The target is the GrpE protein from Alphaproteobacteria, with this sequence: MTIPDENEKPAEGEMPEPPATENEAQTGDPTPAAETPTEEVAEAALARELAETKDKLLRTLAEMENLRARTKREEEQARKFAIADFARAILSVADNLHRAIENTPDLAGVSDEALKALIEGVAITERDLLATLDRYNIQKIDPMGEKFNHDFHQAMFEVETAKAPPGTVVEVMQIGYTLNDRLLRPAMVGVAKAATGGKEGDGAPHVDTEA

The starting design is a 75-residue minibinder: RSREERRRELRELADILSAQRERLAEIVAEFEKRIEGYPEDEQERLREEMNELVSGVLDELEDLEDEVDRLRRAL

Backbone model:
Amino acid sequence: MTIPDENEKPAEGEMPEPPATENEAQTGDPTPAAETPTEEVAEAALARELAETKDKLLRTLAEMENLRARTKREEEQARKFAIADFARAILSVADNLHRAIENTPDLAGVSDEALKALIEGVAITERDLLATLDRYNIQKIDPMGEKFNHDFHQAMFEVETAKAPPGTVVEVMQIGYTLNDRLLRPAMVGVAKAATGGKEGDGAPHVDTEA
Amino acid sequence: RSREERRRELRELADILSAQRERLAEIVAEFEKRIEGYPEDEQERLREEMNELVSGVLDELEDLEDEVDRLRRAL
């Protein structure tokens, strides 16, 4: 509130603040409604302080809500990563079952019915594992004969060959997988490189393979 | 095919099957440790997903190991 102090005549122009007050309710100088002008200043200061406190409260509540939302997203992502890590570890079992089947290829001609049934059982076990992975949206990447794709394949070595255009996958060392269309494990591949030099290297056909 | 080659093939197959059963058990144990910090209801849900992925394959591997052992004893 004002003032005034009333009458600052001479040396008093010292501040513009509504500073001091000095009296009580007399019609004279002091404002009696000390309760009137001084109370209005005090009420305005309390109202300002209340408004500032409310603003701080509202900002704090907004910050808490933002933290809660971020924490919830982080928990959901951590769960997705845990499942992905588990699925990634299981791929080694799928790889080893597949390798066991490939390493006994002459069993197709085997007359031993019991051994043949065992290998068929391993193949069924591999198939059931892959079907279960598929139910969880874990899909194979088997890029034999396709062009190398940096997003889904990792080149382990190059193979000099005239049988495929340069940049074509000609060996698959390890099958890759996606989870929900995101890369879980790249396919580890050997990629074709232009055959060097020899006169005979040019005779290899590549017409039977899409590049 | 000679009996000795058959014995070698059965031994190799038995070793592969046993190694995969052990690898699956390790994978399960590692997963259980990884989820210990999760809320309890999330742990249970994740265990159910894990069990759906592996329990059938574990049972099939055990059955195949038993059959291989039976055939090896018959040789």

All structures and binding outcomes described here come from computed predictions, and none from measurement.

## Variant 1: Leu71 to Phe

Replacing Leu71 with Phe, near the end of the binder's second helix, leaves predicted affinity about where it was. The calculation cannot place the starting design on GrpE with confidence, and the same is true of the variant. Phe keeps the position hydrophobic while adding a flat aromatic ring, but that is not enough to settle the complex. The starting design remains the baseline.

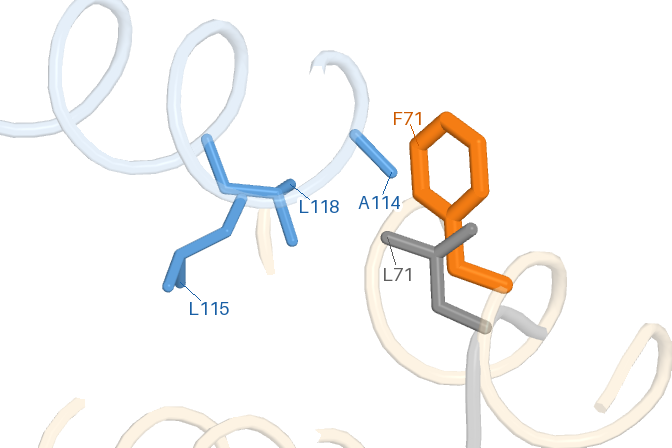
Leu71 to Phe near target residues Ala114, Leu115 and Leu118, with the old side chain in gray, the new one in orange and the target's residues in blue. Only one of the repeated predictions is pictured each time, with dashes for its possible hydrogen bonds; only those that persist from model to model count as bonds in the text.

## Variant 2: Ile27 to Asp

Changing Ile27 to Asp in the first helix is predicted to impair binding. Neither version has a reliable placement on the target, so contacts cannot explain the drop. In general, trading a hydrophobic side chain for a short, charged one is costly wherever the position needs to be buried, and Asp is also a weak helix former. Ile27 stays.

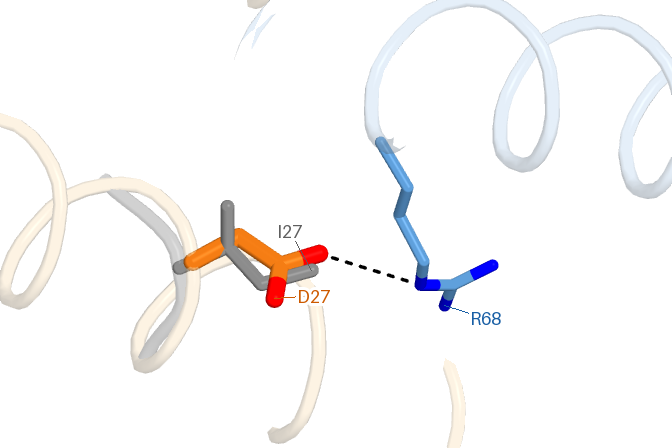
Ile27 to Asp near the target's Arg68, with the old binder superimposed on the new pose.

## Variant 3: Leu46 to Gln

With Gln in place of Leu46, in the second helix, predicted affinity falls. The binding geometry is uncertain both before and after. Gln is comfortable in helices, so a plausible cause is the loss of hydrophobic surface: its amide needs hydrogen-bond partners, whereas Leu can simply be buried. The baseline is unchanged.

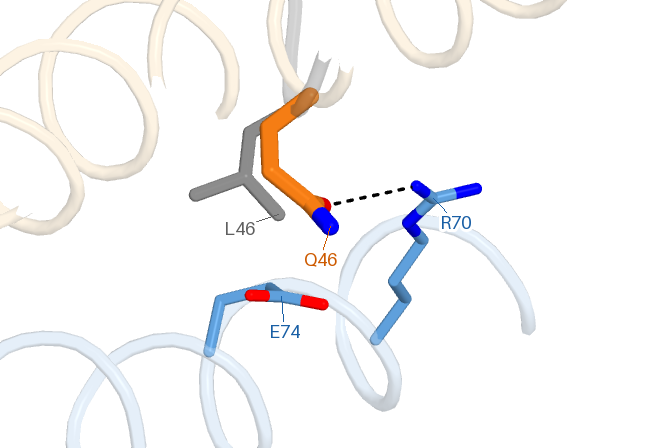
Leu46 to Gln near the target's Arg70 and Glu74, with the old binder overlaid on the variant's pose.

## Variant 4: Leu53 to Glu

The replacement of Leu53 with Glu, further along the second helix, is disfavored by the calculation. Again there is no trustworthy complex to inspect. The result suggests that this position prefers a nonpolar side chain, since a carboxylate is expensive to remove from water, whether within the binder or against a partner. Glu is not kept.

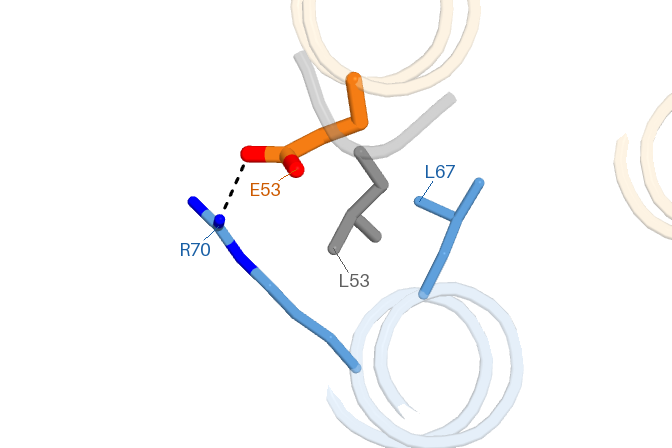
Leu53 to Glu beside target residues Leu67 and Arg70, with the earlier binder placed onto the new pose.

## Variant 5: Glu52 to Asp

When Glu52 in the second helix becomes Asp, the modelled interface improves. The binder now takes up a well-defined position on GrpE, where Asp52 hydrogen-bonds to the target's Tyr136 and rests against it.

Asp carries the same charge as Glu on a side chain one carbon shorter. That shorter, less flexible arm may hold the carboxylate at a good distance from the tyrosine hydroxyl, although there is no dependable view of Glu52 for comparison. This variant becomes the baseline.

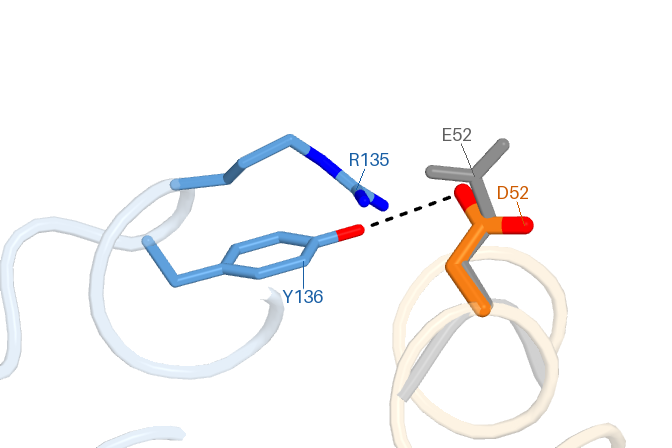
Glu52 to Asp, shown with the target's Arg135 and Tyr136.

## Variant 6: Ala19 to Leu

Predicted affinity falls when Ala19, in the first helix, is replaced with Leu. Ala19 has no consistent contact with GrpE, yet with Leu here the binder loses its well-defined position. The contacts offer no explanation. Even a position that seems uninvolved in the interface can affect a prediction, and the baseline keeps Ala19.

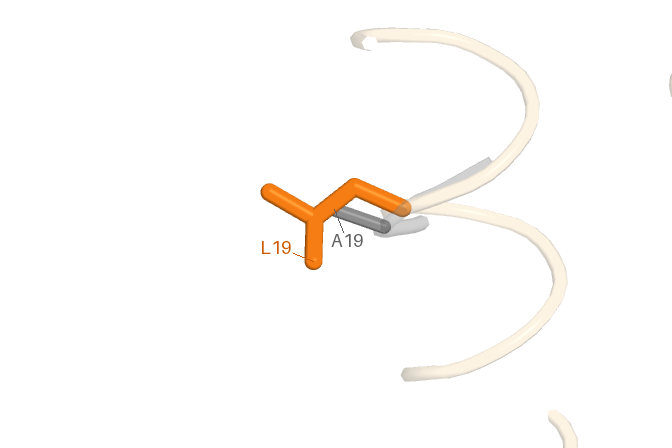
Ala19 to Leu, with no target residue near enough to be drawn.

## Variant 7: Arg23 to Gln

Swapping Arg23 for Gln in the first helix makes little difference to predicted binding. Arg23 lies against the target's Val93, and Gln preserves that contact while adding a hydrogen bond to the target's Ser92.

Elsewhere, the binder's Val28 comes into contact with Phe86 of GrpE. However, the binder's Tyr38 loses both its packing against the target's Ala78 and its hydrogen bond to that residue's backbone, and the binder's Leu46 parts from the target's Arg79. These gains and losses may cancel, which is why a new hydrogen bond should be judged along with the rest of the interface. Arg23 is retained.

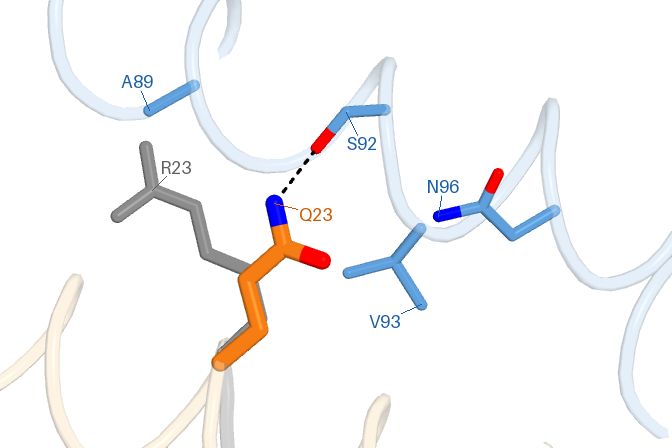
Arg23 to Gln among target residues Ala89, Ser92, Val93 and Asn96.

## Variant 8: Ile27 to Pro

Putting Pro at position 27 in place of Ile causes the modelled interface to deteriorate. In the baseline, Ile27 sits on a hydrophobic patch formed by the target's Phe86, Ala89 and Ile90. With Pro, no convincing complex emerges.

Pro lacks the backbone NH needed for helical hydrogen bonding, so it probably distorts the first helix just where it crosses this patch. The earlier Asp replacement would suit neither the helix nor such a nonpolar surface. Ile27 remains in the baseline.

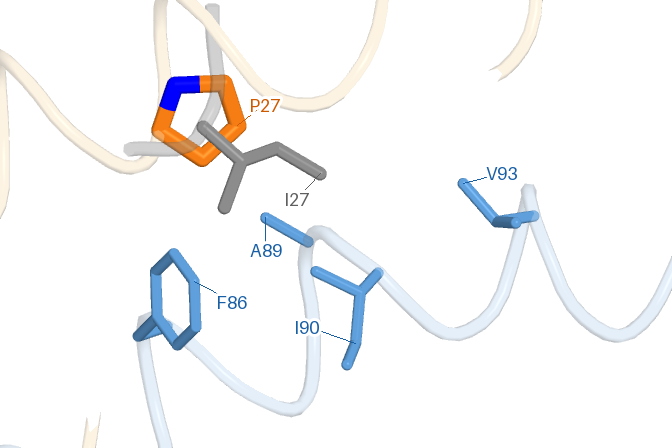
Ile27 to Pro facing the target's Phe86, Ala89, Ile90 and Val93.

## Variant 9: Leu46 to Val

Shortening Leu46 to Val is predicted to impair binding. The binder's Leu46 reaches Arg79 and Ile83 on the target, whereas the Val variant cannot be placed reliably.

Val is hydrophobic too, but it has less reach and is less favorable in a helix. Taken with the Gln result, this suggests that position 46 needs both length and nonpolar character, and each replacement supplies only one. Leu46 is kept.

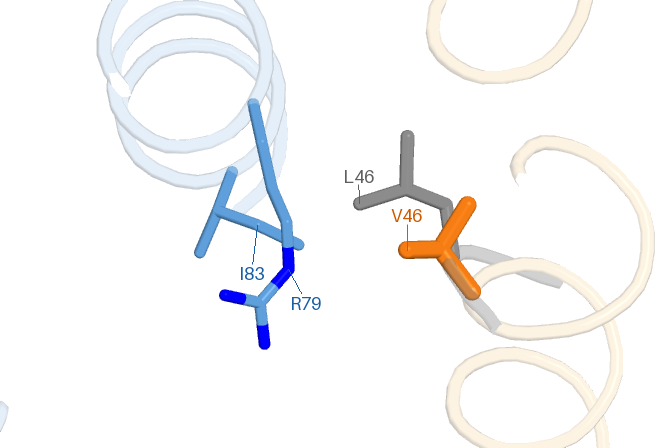
Leu46 to Val near the target's Arg79 and Ile83, with the variant superimposed on the baseline's pose.

## Variant 10: Arg34 to Ile

The calculation disfavors Ile in place of Arg34, toward the end of the first helix. Arg34 lies against the target's Asp85 and forms a salt bridge with it. After the replacement, the binder's position becomes uncertain.

Ile offers nothing to a carboxylate and is much shorter than Arg, so losing the charge pair is a likely reason for the decline. Arg34 stays.

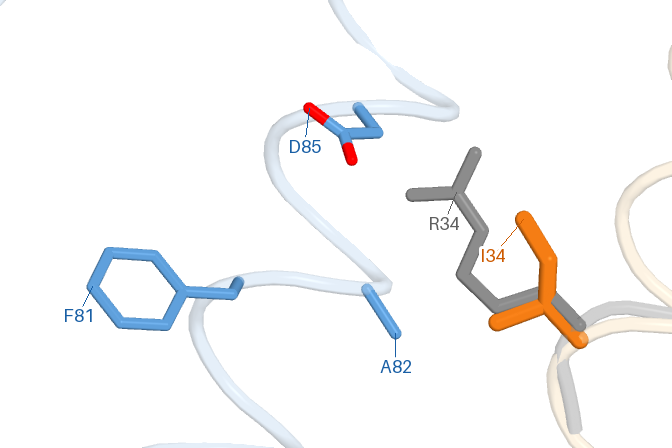
Arg34 to Ile alongside target residues Phe81, Ala82 and Asp85.

## Variant 11: Gln20 to Leu

Replacing Gln20 with Leu in the first helix lowers predicted affinity. Gln20 touches the target's Asn96 and hydrogen-bonds to it, while the Leu variant has no dependable binding geometry.

Amide side chains make good partners because each can both donate and accept hydrogen bonds. Leu is similar in size but can do neither, and it may leave Asn96 partly covered without a polar partner. The baseline holds on to Gln20.

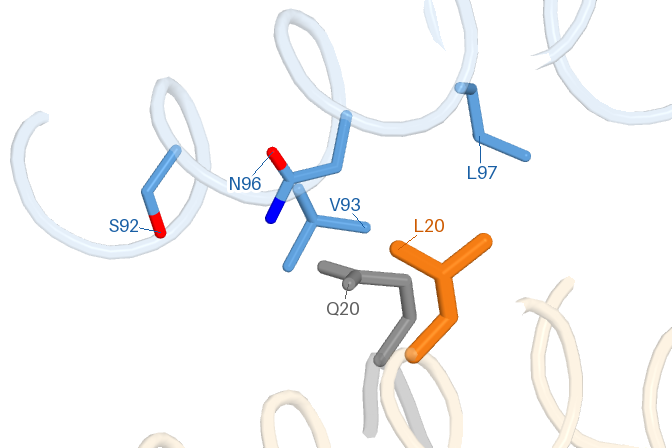
Gln20 to Leu, shown with the target's Ser92, Val93, Asn96 and Leu97.

## Variant 12: Leu53 to Ile

Predicted affinity rises sharply when Leu53 becomes Ile. Both side chains contact the same target residues, Phe86, Thr132 and Tyr136. The changes appear elsewhere: the binder's Asp52 gains a salt bridge to the target's Arg135, and the binder's Glu9 meets the target's Leu115, while the binder's Phe31 loses contact with the target's Ile83.

Ile has the same atoms as Leu but branches closer to the backbone. That shape may seat the second helix better against this largely nonpolar site, which would also be a poor home for the Glu tried earlier. The contacts alone do not account for so large a gain. Ile53 joins Asp52 in the new baseline.

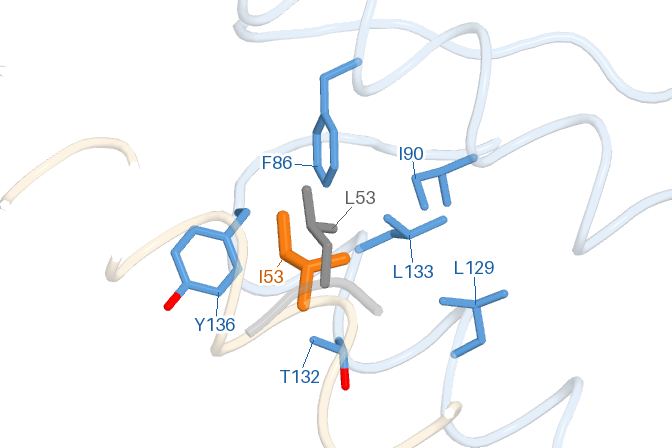
Leu53 to Ile amid the target's Phe86, Ile90, Leu129, Thr132, Leu133 and Tyr136.

## Variant 13: Ile27 to Ala

Trimming Ile27 to Ala leaves the modelled interface about as good as before. Ala still touches the target's Phe86 but no longer reaches Ala89 or Ile90, and the binder's Gln20 picks up a contact with the target's Val93.

The bulk of Ile therefore seems dispensable in this baseline. Unlike Asp and Pro, Ala is both nonpolar and a good helix former, which may be what the position mainly needs, though those replacements were made in earlier baselines. With no clear gain, Ile27 is retained.

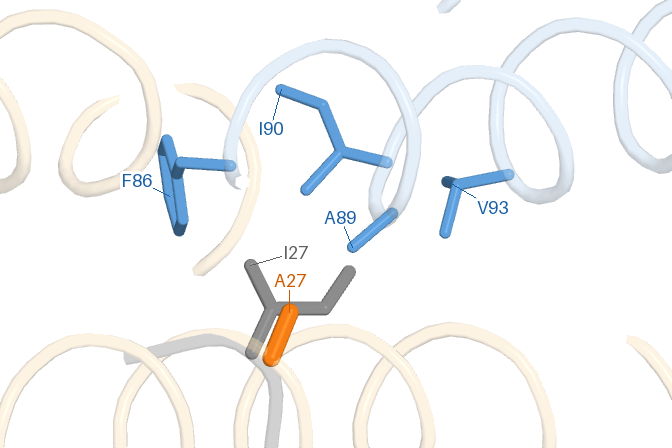
Ile27 to Ala opposite target residues Phe86, Ala89, Ile90 and Val93.

## Variant 14: Phe31 to His

Exchanging Phe31 for His in the first helix is predicted to improve binding. Phe31 contacts the target's Ala82 and Phe86, and His keeps only Phe86. Nearby, the binder's Leu46 shifts from the target's Ile83 to Ala82, the binder's Arg34 leaves Ala82, and the binder's Ile53 gains the target's Leu133.

His preserves a flat ring against Phe86 while being smaller and more polar. It may give the neighboring side chains room to settle, so the benefit could come from repacking around it. His31 is carried into the baseline.

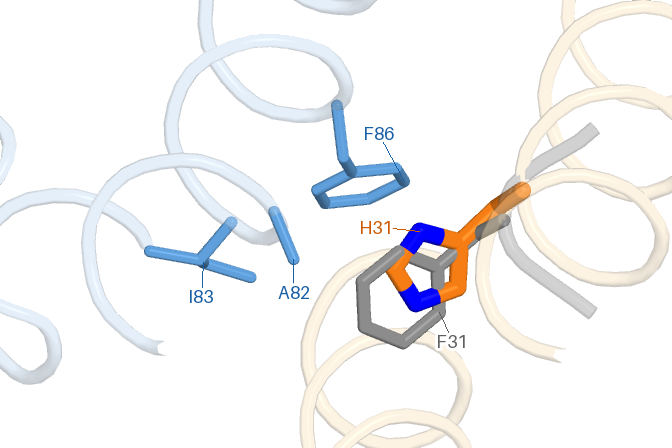
Phe31 to His next to the target's Ala82, Ile83 and Phe86.

## Variant 15: Tyr38 to Leu

Predicted affinity holds roughly steady when Tyr38, in the loop between the binder's helices, is replaced with Leu. Tyr38 rests on the target's Ala82, whereas Leu contacts the target's Glu75 and Arg79. The binder's Pro39 also reaches Glu75, and its His31 and Arg34 take up contacts with Ala82 as its Leu46 moves off that residue.

This edge of the interface appears able to rearrange without much net effect. The baseline keeps Tyr38.

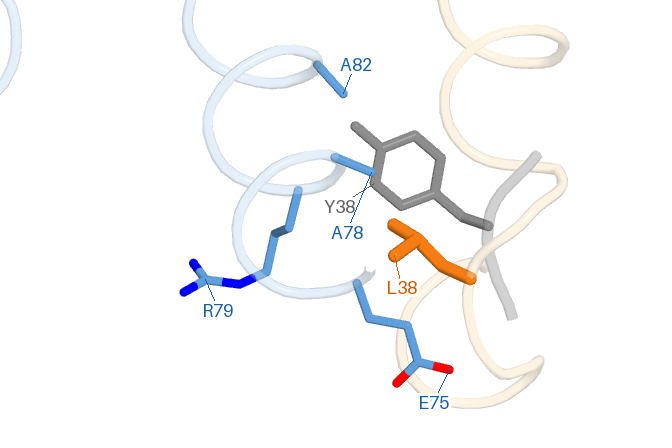
Tyr38 to Leu near target residues Glu75, Ala78, Arg79 and Ala82.

## What GrpE wants from a binder

The best design combines Glu52 to Asp, Leu53 to Ile and Phe31 to His. Its predicted binding is far better than that of the starting design, and its interface is modelled with confidence.

Its sequence is: RSREERRRELRELADILSAQRERLAEIVAEHEKRIEGYPEDEQERLREEMNDIVSGVLDELEDLEDEVDRLRRAL

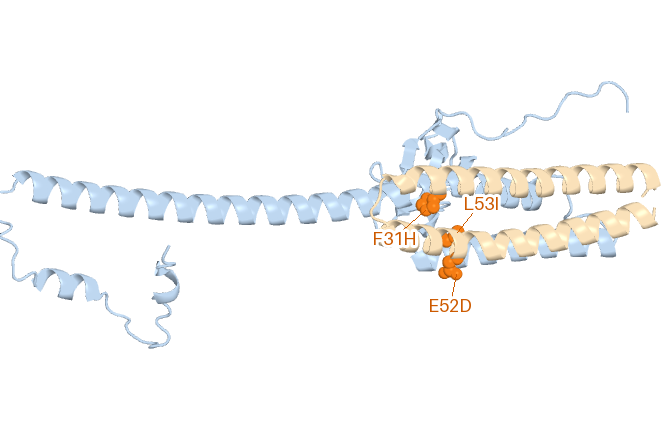
The final complex, with GrpE in pale blue, the binder in pale orange and the side chains that differ from the start as orange spheres.

The predictions favor two helices laid along a largely hydrophobic surface of GrpE. The target's Phe86 is a focal point, contacted by the binder's Ile27, His31, Met50, Ile53 and Val54. The calculation much prefers Ile to Leu at binder position 53, His to Phe more modestly at 31, and Leu over Gln or Val at 46. Position 27 accepts either Ile or Ala.

A further hydrophobic patch, around the target's Leu118, is covered by the binder's Leu13, Val68 and Leu71, with Leu64 on the nearby Gly121 and Val122. Of these binder positions, only 71 was varied, so their role rests mainly on the modelled structure.

Around this nonpolar center, the predictions favor matched polar partners: the binder's short, acidic Asp52 for the target's Arg135 and Tyr136, its basic Arg34 for Asp85, and its Gln20 amide for Asn96. The final model also has untested salt bridges from the binder's Arg6 and Glu42 to the target's Asp112 and Arg79, respectively. Binder positions 23 and 38 tolerate the replacements tried.

The calculations argue against acidic residues at binder positions 27 and 53, Pro at 27, Leu at 19, and hydrophobic replacements for the polar partners at 20 and 34. Here the predicted gains come from small adjustments of length and shape that keep a side chain's charge, hydrophobicity or aromatic ring.